# Nanobody mutations against a bacterial ABM domain-containing protein

The target is a bacterial ABM domain-containing protein: MSTPLTLIATITAAPGHAEALERELRALVAPSRAEAGCLQYDLHQDRHDSHLFYMIEQWRDDAALERHQNTEHFLRFSRGNEALLQNVKIDQLYRLA

The starting nanobody, numbered sequentially along its chain: QVQLQESGGGLVQPGGSLRLSCAASGFTPITSAEYWVRQAPEKGLEWVSVIGGKAGATYYADSVKGRFTVSRDNAKNTLYLQMNSLKPEDAAQYYCAKSLHDDDGYLHTVRGQGTQVTVSS

Structure prediction before any mutation:
């Protein structure tokens, strides 16, 4: 039995690039949710810092996450967008309750 | 720590071919994405191609699609860029890059020193 995993991506826009980063992040949502192994894919913006975003994700198993990271929509985001990003932090979590 | 070393650049005539290599040391072969970028004089960095993690899906910039092929040999920890039908506008310093996560989960981009491609008749 595979164990679902939770992933939280904390993504900070480079100064002045919050709106451009939001557009790129929004483009990930629908195609990611359409993946068979995607259980959750929700984009958030911090209530106080307009440059701070969170993607809260759940994947059926590690293989589902691997397939996600090889999709065109995921790889399209990674190409040429380095100038929009100040920081990306990935936390992978076990759900305990 | 990860180090990347590009090689295979040189001088070629229009329509010619080159194969670039990017040798990686100091990390495991499984990565999120590996990619090629280039920089022509007085221009910013332009992405060229990307290859995904273990499954190896590939994508290309429109300017090189159909002419360039990215591939990876995980046994040798080496990324390749086959460049065919080269044009003068392809002349640039070519860099390979990898995204790595540190122990605290922060993403870092590692880039090599680059290899020069010159296209002239």
């Amino acid at each position: 039995m595979s164990t679902p995993l939770t992933l939280i991506a904390t993504i900070t826009a480079a100064p002045g690039h919050a709106e451009a980063l939001e557009r790129e992040l929004r483009a990930l949502v629908a195609p990611s949710r359409a993946e068979a192994g995607c259980l959750q894919y929700d984009l958030h913006q911090d209530r106080h810092d307009s440059h701070l975003f969170y993607m809260i994700e759940q994947w059926r198993d590690d293989a589902a996450l691997e397939r996600h990271q090889n999709t065109e929509h995921f790889l399209r985001f990674s190409r040429g967008n380095e100038a929009l990003l100040q920081n990306v932090k990935i936390d992978q979590l076990y759900r305990l309750a | 720590q990860v180090q990347l070393q590009e090689s295979g650049g040189g001088l070629v005539q229009p329509g010619g071919s080159l194969r670039l290599s990017c040798a990686a040391s100091g990390f495991t072969p499984i990565t999120s994405a590996e990619y090629w970028v280039r920089q022509a004089p007085e221009k910013g960095l332009e992405w060229v191609s990307v290859i995904g993690g273990k499954a190896g899906a590939t994508y290309y910039a429109d300017s090189v699609k159909g002419r360039f092929t990215v591939s990876r040999d995980n046994a040798k920890n080496t990324l390749y860029l086959q460049m065919n039908s080269l044009k003068p506008e392809d002349a640039a310093q070519y860099y390979c890059a990898k995204s790595l996560h540190d122990d605290d989960g922060y993403l870092h981009t590692v880039r090599g020193q680059g290899t020069q491609v010159t296209v002239s008749s």

Every structure and binding effect described here is a computational prediction, not a measurement.

## 1. Candidate S32I

The binder's Ser32, in CDR1, has no stable contact with the target. Given S32I, the binder is predicted to bind far better. Ile32 rests against target Phe74, probably burying hydrophobic surface that serine leaves uncovered, although binder Gly53 loses a backbone hydrogen bond to target Asn70. This candidate becomes the template, the design to which further mutations are applied.

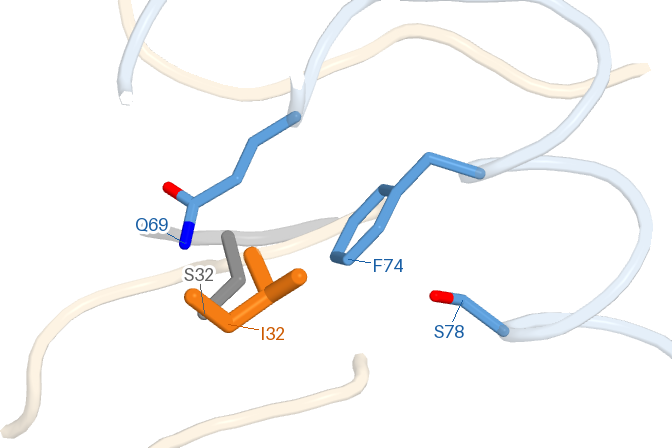
S32I beside target Gln69, Phe74 and Ser78, with the old side chain gray, the new one orange and target residues blue. Here and below, any dashes link polar atoms that lie close in one sampled model; a bond that most other predictions lack is treated as absent in the text.

## 2. Candidate Y35R, G53I, A55L

Binder Tyr35 in CDR1 touches target Arg79. In CDR2, Gly53 grazes target Glu66 and Asn70, while Ala55 contacts both. After these mutations, predicted affinity is lower, and the template stays.

Arg35 forms a salt bridge with target Glu82, the Ile53 backbone bonds to Asn70, and Leu55 reaches Arg67. Binder Lys54 trades its backbone bond to target Glu66 for a salt bridge. Binder positions 35 and 50 both leave target Arg79, which may outweigh the gains.

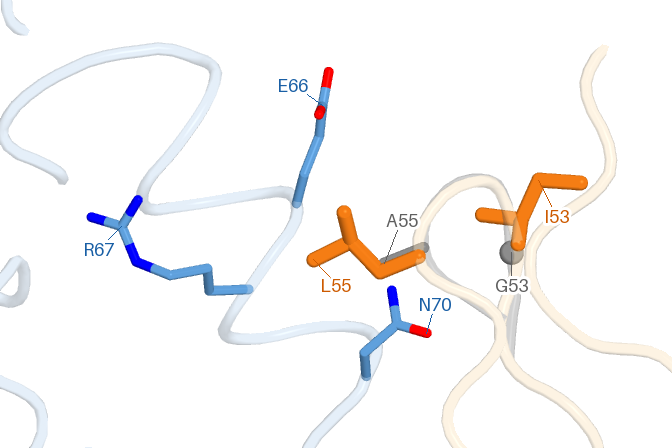
A55L and G53I near target Glu66, Arg67 and Asn70.

## 3. Candidate G56N, Y59R, D104Y

In CDR2, the Gly56 backbone bonds to target Asn70, while Tyr59 lies against target Thr71, Glu72 and Leu75 and hydrogen-bonds to the backbone of Asn70 and Glu72. Asp104 in CDR3 only brushes target Lys89. With all three mutations in place, the binder is predicted to fall far short of the template.

No reliable binding pose emerges, so contacts cannot explain the result. Losing the well-connected tyrosine is one plausible cause.

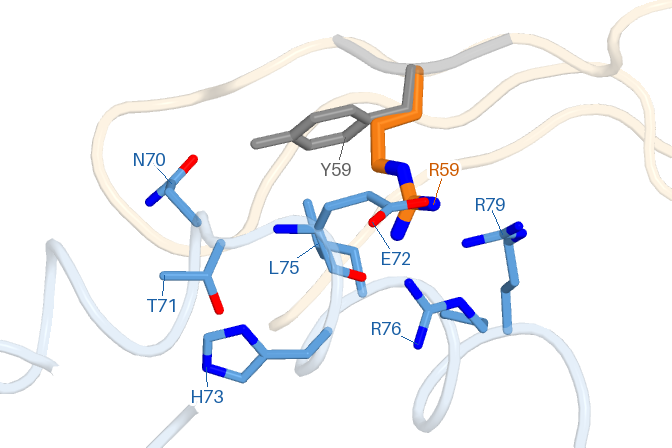
Y59R laid onto the template's pose, with target Asn70 to His73, Leu75, Arg76 and Arg79.

## 4. Candidate L107N

Leu107 in CDR3 touches Val88 on a target strand, and their backbones share a hydrogen bond. The L107N variant shows better predicted binding and becomes the template. Asn107 keeps both interactions, so the contacts leave the gain unexplained.

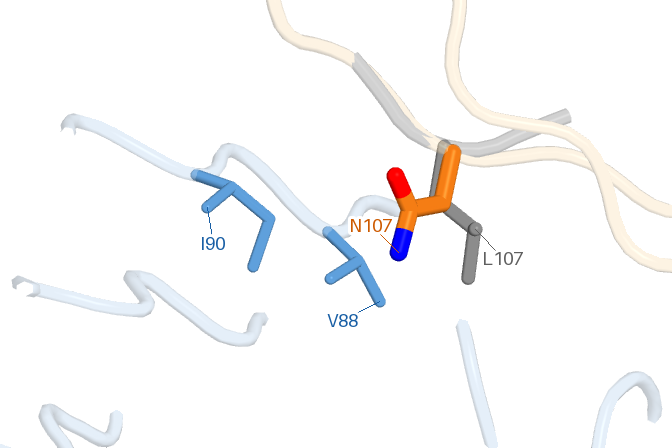
L107N beside target Val88 and Ile90.

## 5. Candidate A55L

Binder Ala55 touches target Asn70 and bonds through its backbone to Glu66. For A55L alone, the affinity prediction is about flat, and the template keeps alanine. Leucine retains the bond and adds packing against target Glu66 and Arg67, but these charged neighbors probably offer a hydrophobic side chain little reward.

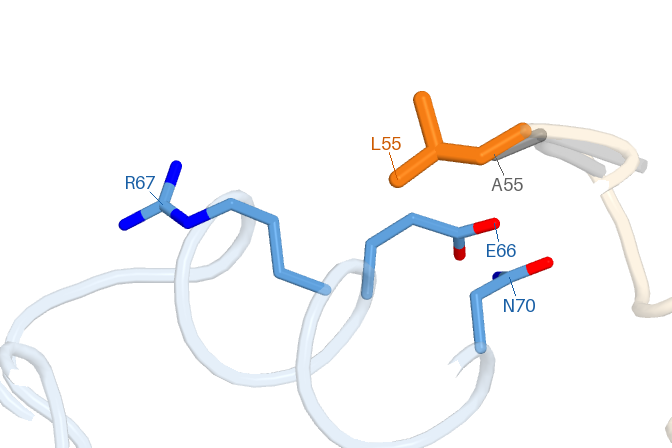
A55L with target Glu66, Arg67 and Asn70.

## 6. Candidate Y59L, S99D, N107F

Binder Tyr59 engages target Asn70 to Glu72 and Leu75. In CDR3, Ser99 skims target Ser78 and Asn107 pairs with Val88. This variant is expected to lose a great deal of affinity and is set aside.

Leu59 touches target Glu72 and Arg76 but loses both of tyrosine's hydrogen bonds. Asp99 and Phe107 keep their predecessors' contacts, so suspicion falls on position 59, although this candidate does not isolate it.

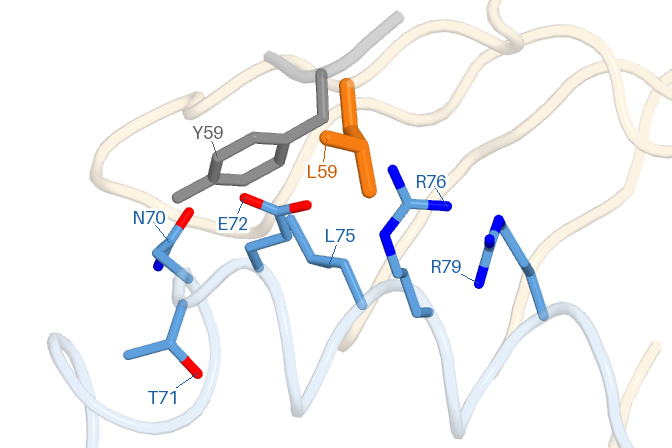
Y59L among target Asn70, Thr71, Glu72, Leu75, Arg76 and Arg79.

## 7. Candidate Y35K, V50A, G105M

Binder Tyr35 touches target Arg79 and bonds to the Gly80 backbone. Val50 in CDR2 meets target Leu75 and Arg79, and Gly105 in CDR3 pairs backbone to backbone with target Ile90. If given these mutations, the binder is expected to bind far worse.

The prediction finds no dependable placement. Lysine might repel target Arg79, alanine might leave a gap, and methionine might crowd the strand, but their effects cannot be separated.

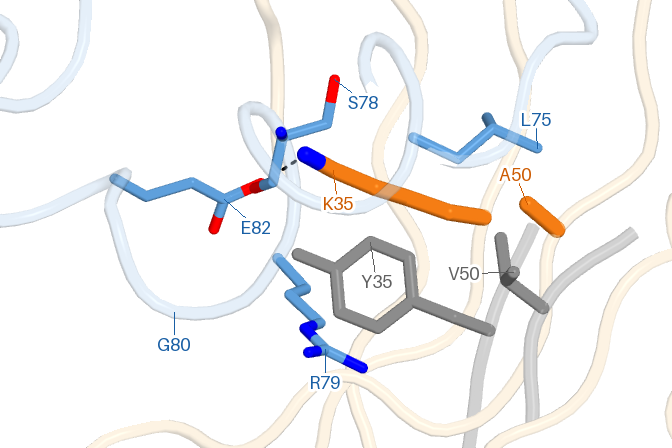
Y35K and V50A near target Leu75, Ser78, Arg79, Gly80 and Glu82.

## 8. Candidate S99L

Binder Ser99 makes only glancing contact with target Ser78. After S99L, computed affinity is about the same, and serine stays. Leucine does settle against Ser78, but covering a small polar residue presumably earns little.

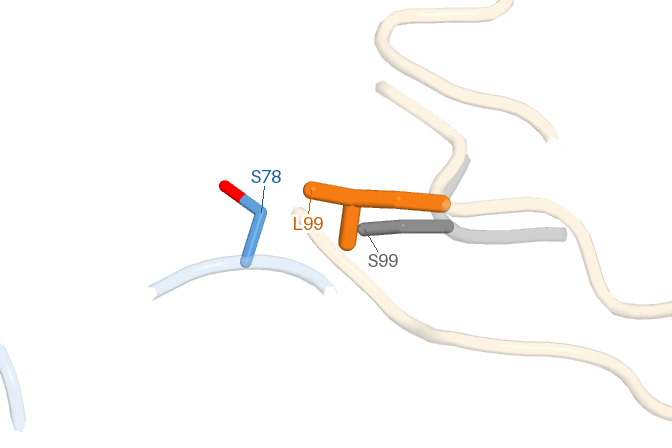
S99L beside target Ser78.

## 9. Candidate Y106D

Tyr106 in CDR3 lies across target Asn87 and Lys89. With Y106D in place, the binder is predicted to underperform the template by a wide margin. Aspartate scarcely reaches target Asn87, Val88 and Lys89. Any attraction to the lysine apparently cannot replace the broad surface of an aromatic ring.

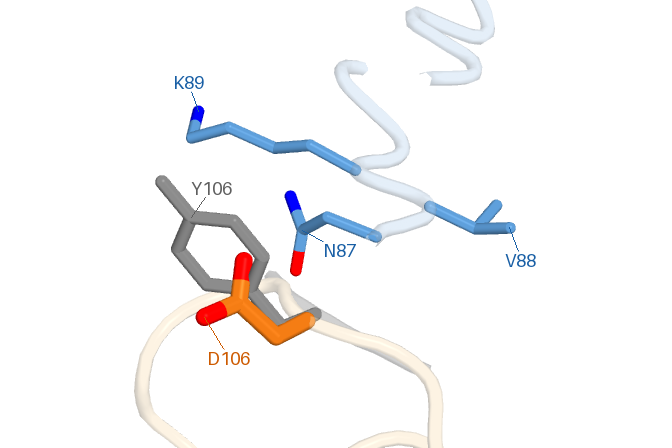
Y106D with target Asn87, Val88 and Lys89.

## 10. Candidate G105Q

Binder Gly105 shares a backbone hydrogen bond with target Ile90. The G105Q variant shows much poorer modelled binding. That bond disappears, and Gln105 only grazes target Val88; a new bond from binder Ser99 to the target's Ser78 backbone does not compensate. Glycine fits tight spaces and unusual backbone angles, either of which this pairing may require.

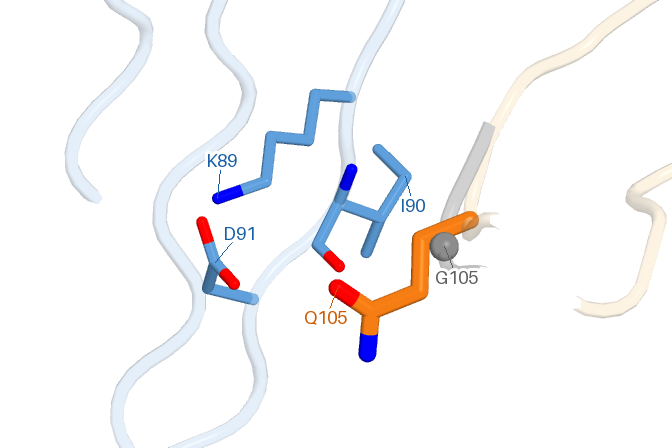
G105Q near target Lys89, Ile90 and Asp91.

## 11. Candidate G53A, Y59F, G105A

Binder Gly53 lightly touches target Glu66 and Asn70, Tyr59 bonds to the target backbone at Asn70 and Glu72, and Gly105 pairs with target Ile90. For this trio, the affinity prediction is sharply down.

No trustworthy pose results. Phenylalanine lacks the bonding hydroxyl, and even a methyl group at 105 may disturb the pairing, but neither mutation is tested alone.

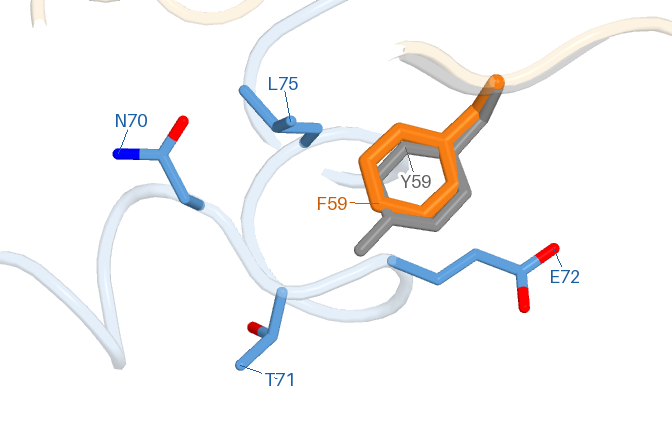
Y59F laid onto the template's pose, with target Asn70, Thr71, Glu72 and Leu75.

## 12. Candidate Y35N, G53N, N107S

Binder Tyr35 contacts target Arg79 and Gly80, Gly53 skims target Glu66 and Asn70, and Asn107 pairs with target Val88. This variant is predicted to lose affinity and is not kept.

Ser107 preserves the pairing, and Asn53 gains a backbone bond to target Asn70. However, Asn35 hardly reaches target Arg79, and binder Val50 loses it too. As in candidate 2, uncovering this arginine may be the cost.

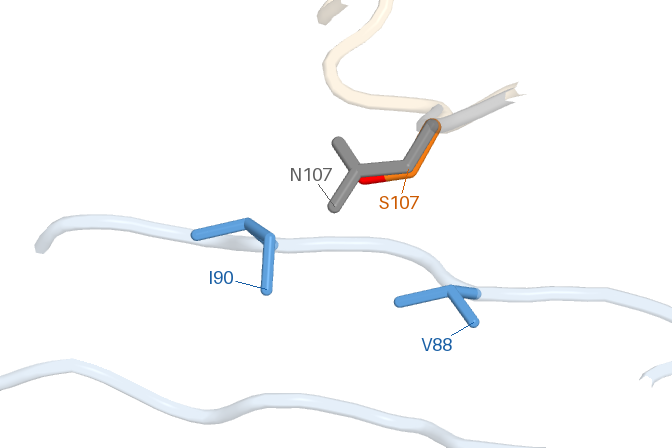
N107S beside target Val88 and Ile90.

## 13. Candidate Y59N

Binder Tyr59 supplies packing against target Thr71, Glu72 and Leu75, plus hydrogen bonds to the target backbone. Given Y59N alone, the binder is predicted to bind far worse. Its pose becomes uncertain. Asparagine can form hydrogen bonds, but it is probably too short to reach the same partners or replace the ring.

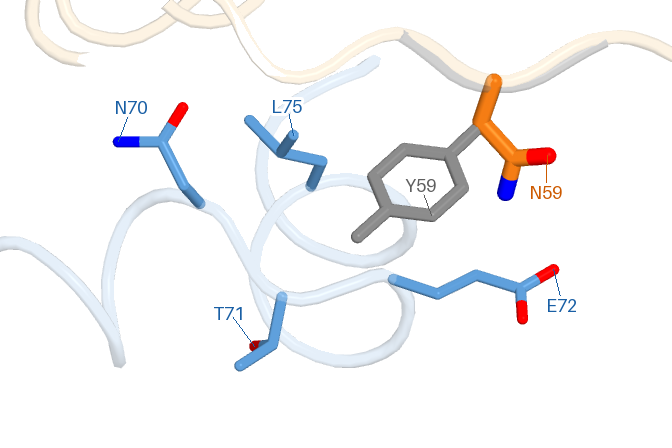
Y59N laid onto the template's pose, near target Asn70, Thr71, Glu72 and Leu75.

## 14. Candidate P29L, H101L, N107L

Pro29 in CDR1 has no lasting target contact. In CDR3, His101 touches target Ile90 and Asn107 pairs with target Val88. After these mutations, predicted affinity is higher, and all three enter the template.

Leu29 still has no steady partner, while Leu101 and the restored Leu107 keep the existing contacts. Leucine may suit hydrophobic Ile90 better than histidine does, but no single mutation can take credit. Given candidate 4, the return to Leu107 need not be helping.

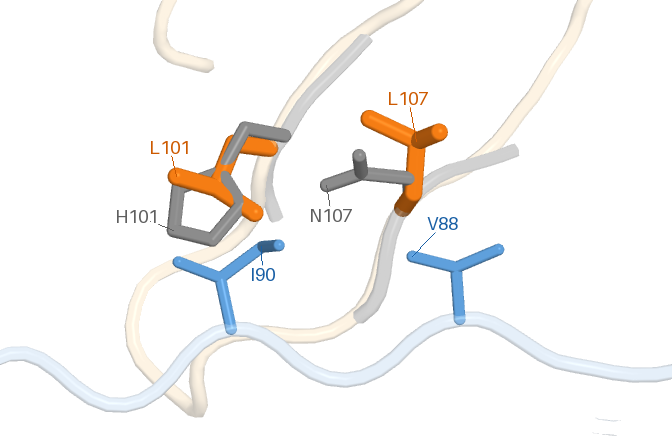
N107L and H101L with target Val88 and Ile90.

## 15. Candidate V50I, K54R, L107I

Binder Val50 touches target Leu75 and Arg79, Lys54 in CDR2 bonds to target Glu66, and Leu107 pairs with target Val88. With these mutations in place, the binder is predicted to roughly match the template, which stays.

All those contacts persist, and Ile107 also reaches target Ile90. The hydrogen bonds at 54 and 107 use the backbone, which probably explains why similar side chains are tolerated.

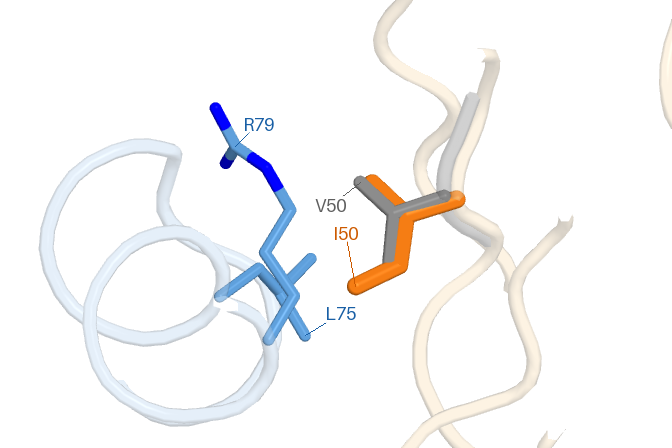
V50I beside target Leu75 and Arg79.

## 16. Candidate V50I

Binder Val50, against target Leu75 and Arg79, now changes alone. The V50I variant is expected to keep about the template's affinity, so valine remains. Isoleucine touches the same pair, suggesting that its extra carbon fits but adds little.

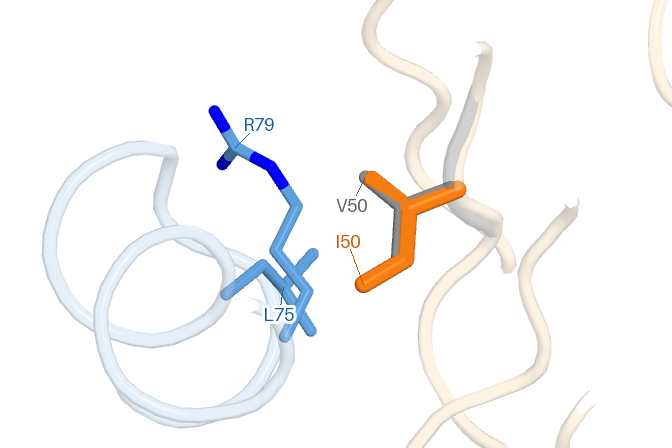
V50I with target Leu75 and Arg79.

## 17. Candidate T109S

Thr109 in CDR3 rests against target Glu82. Given T109S, the binder is predicted to bind much as before, and threonine stays. Serine keeps the contact, so the methyl group appears dispensable.

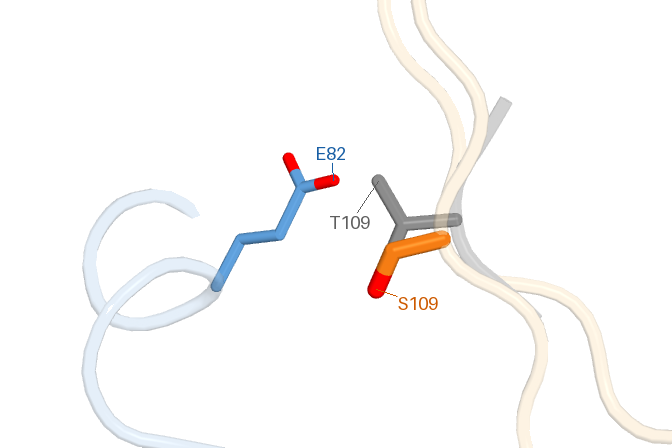
T109S beside target Glu82.

## What the predictions favor

The best design is candidate 14, which differs from the start by P29L, S32I and H101L and is predicted to bind far better, with a confidently modelled interface: QVQLQESGGGLVQPGGSLRLSCAASGFTLITIAEYWVRQAPEKGLEWVSVIGGKAGATYYADSVKGRFTVSRDNAKNTLYLQMNSLKPEDAAQYYCAKSLLDDDGYLHTVRGQGTQVTVSS

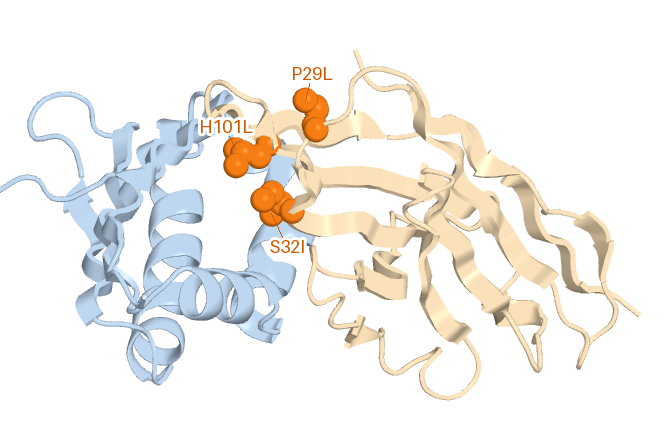
The final complex, with the target pale blue, the binder pale orange and the P29L, S32I and H101L side chains as orange spheres.

Along the target's helices, the predictions favor hydrophobic isoleucine at binder position 32 against Phe74, and tyrosine at 59 for both packing and hydrogen bonding. Binder Tyr35, framework Trp47, and valine or isoleucine at 50 cover target Arg79. The backbone of binder residues 54 to 57 holds target Glu66 and Asn70, while binder Tyr35 and Arg111 give target Glu82 a hydrogen bond and a salt bridge.

Along the target's strand, they favor glycine at binder position 105 for backbone pairing, tyrosine at 106 for packing, and possibly leucine at 101. Position 107 keeps its backbone bond with every side chain tried.

The predictions argue against replacing binder Tyr59, Gly105 or Tyr106 and, less certainly, against uncovering target Arg79. Extra bulk at binder positions 55 or 99 adds contact without a predicted gain in affinity.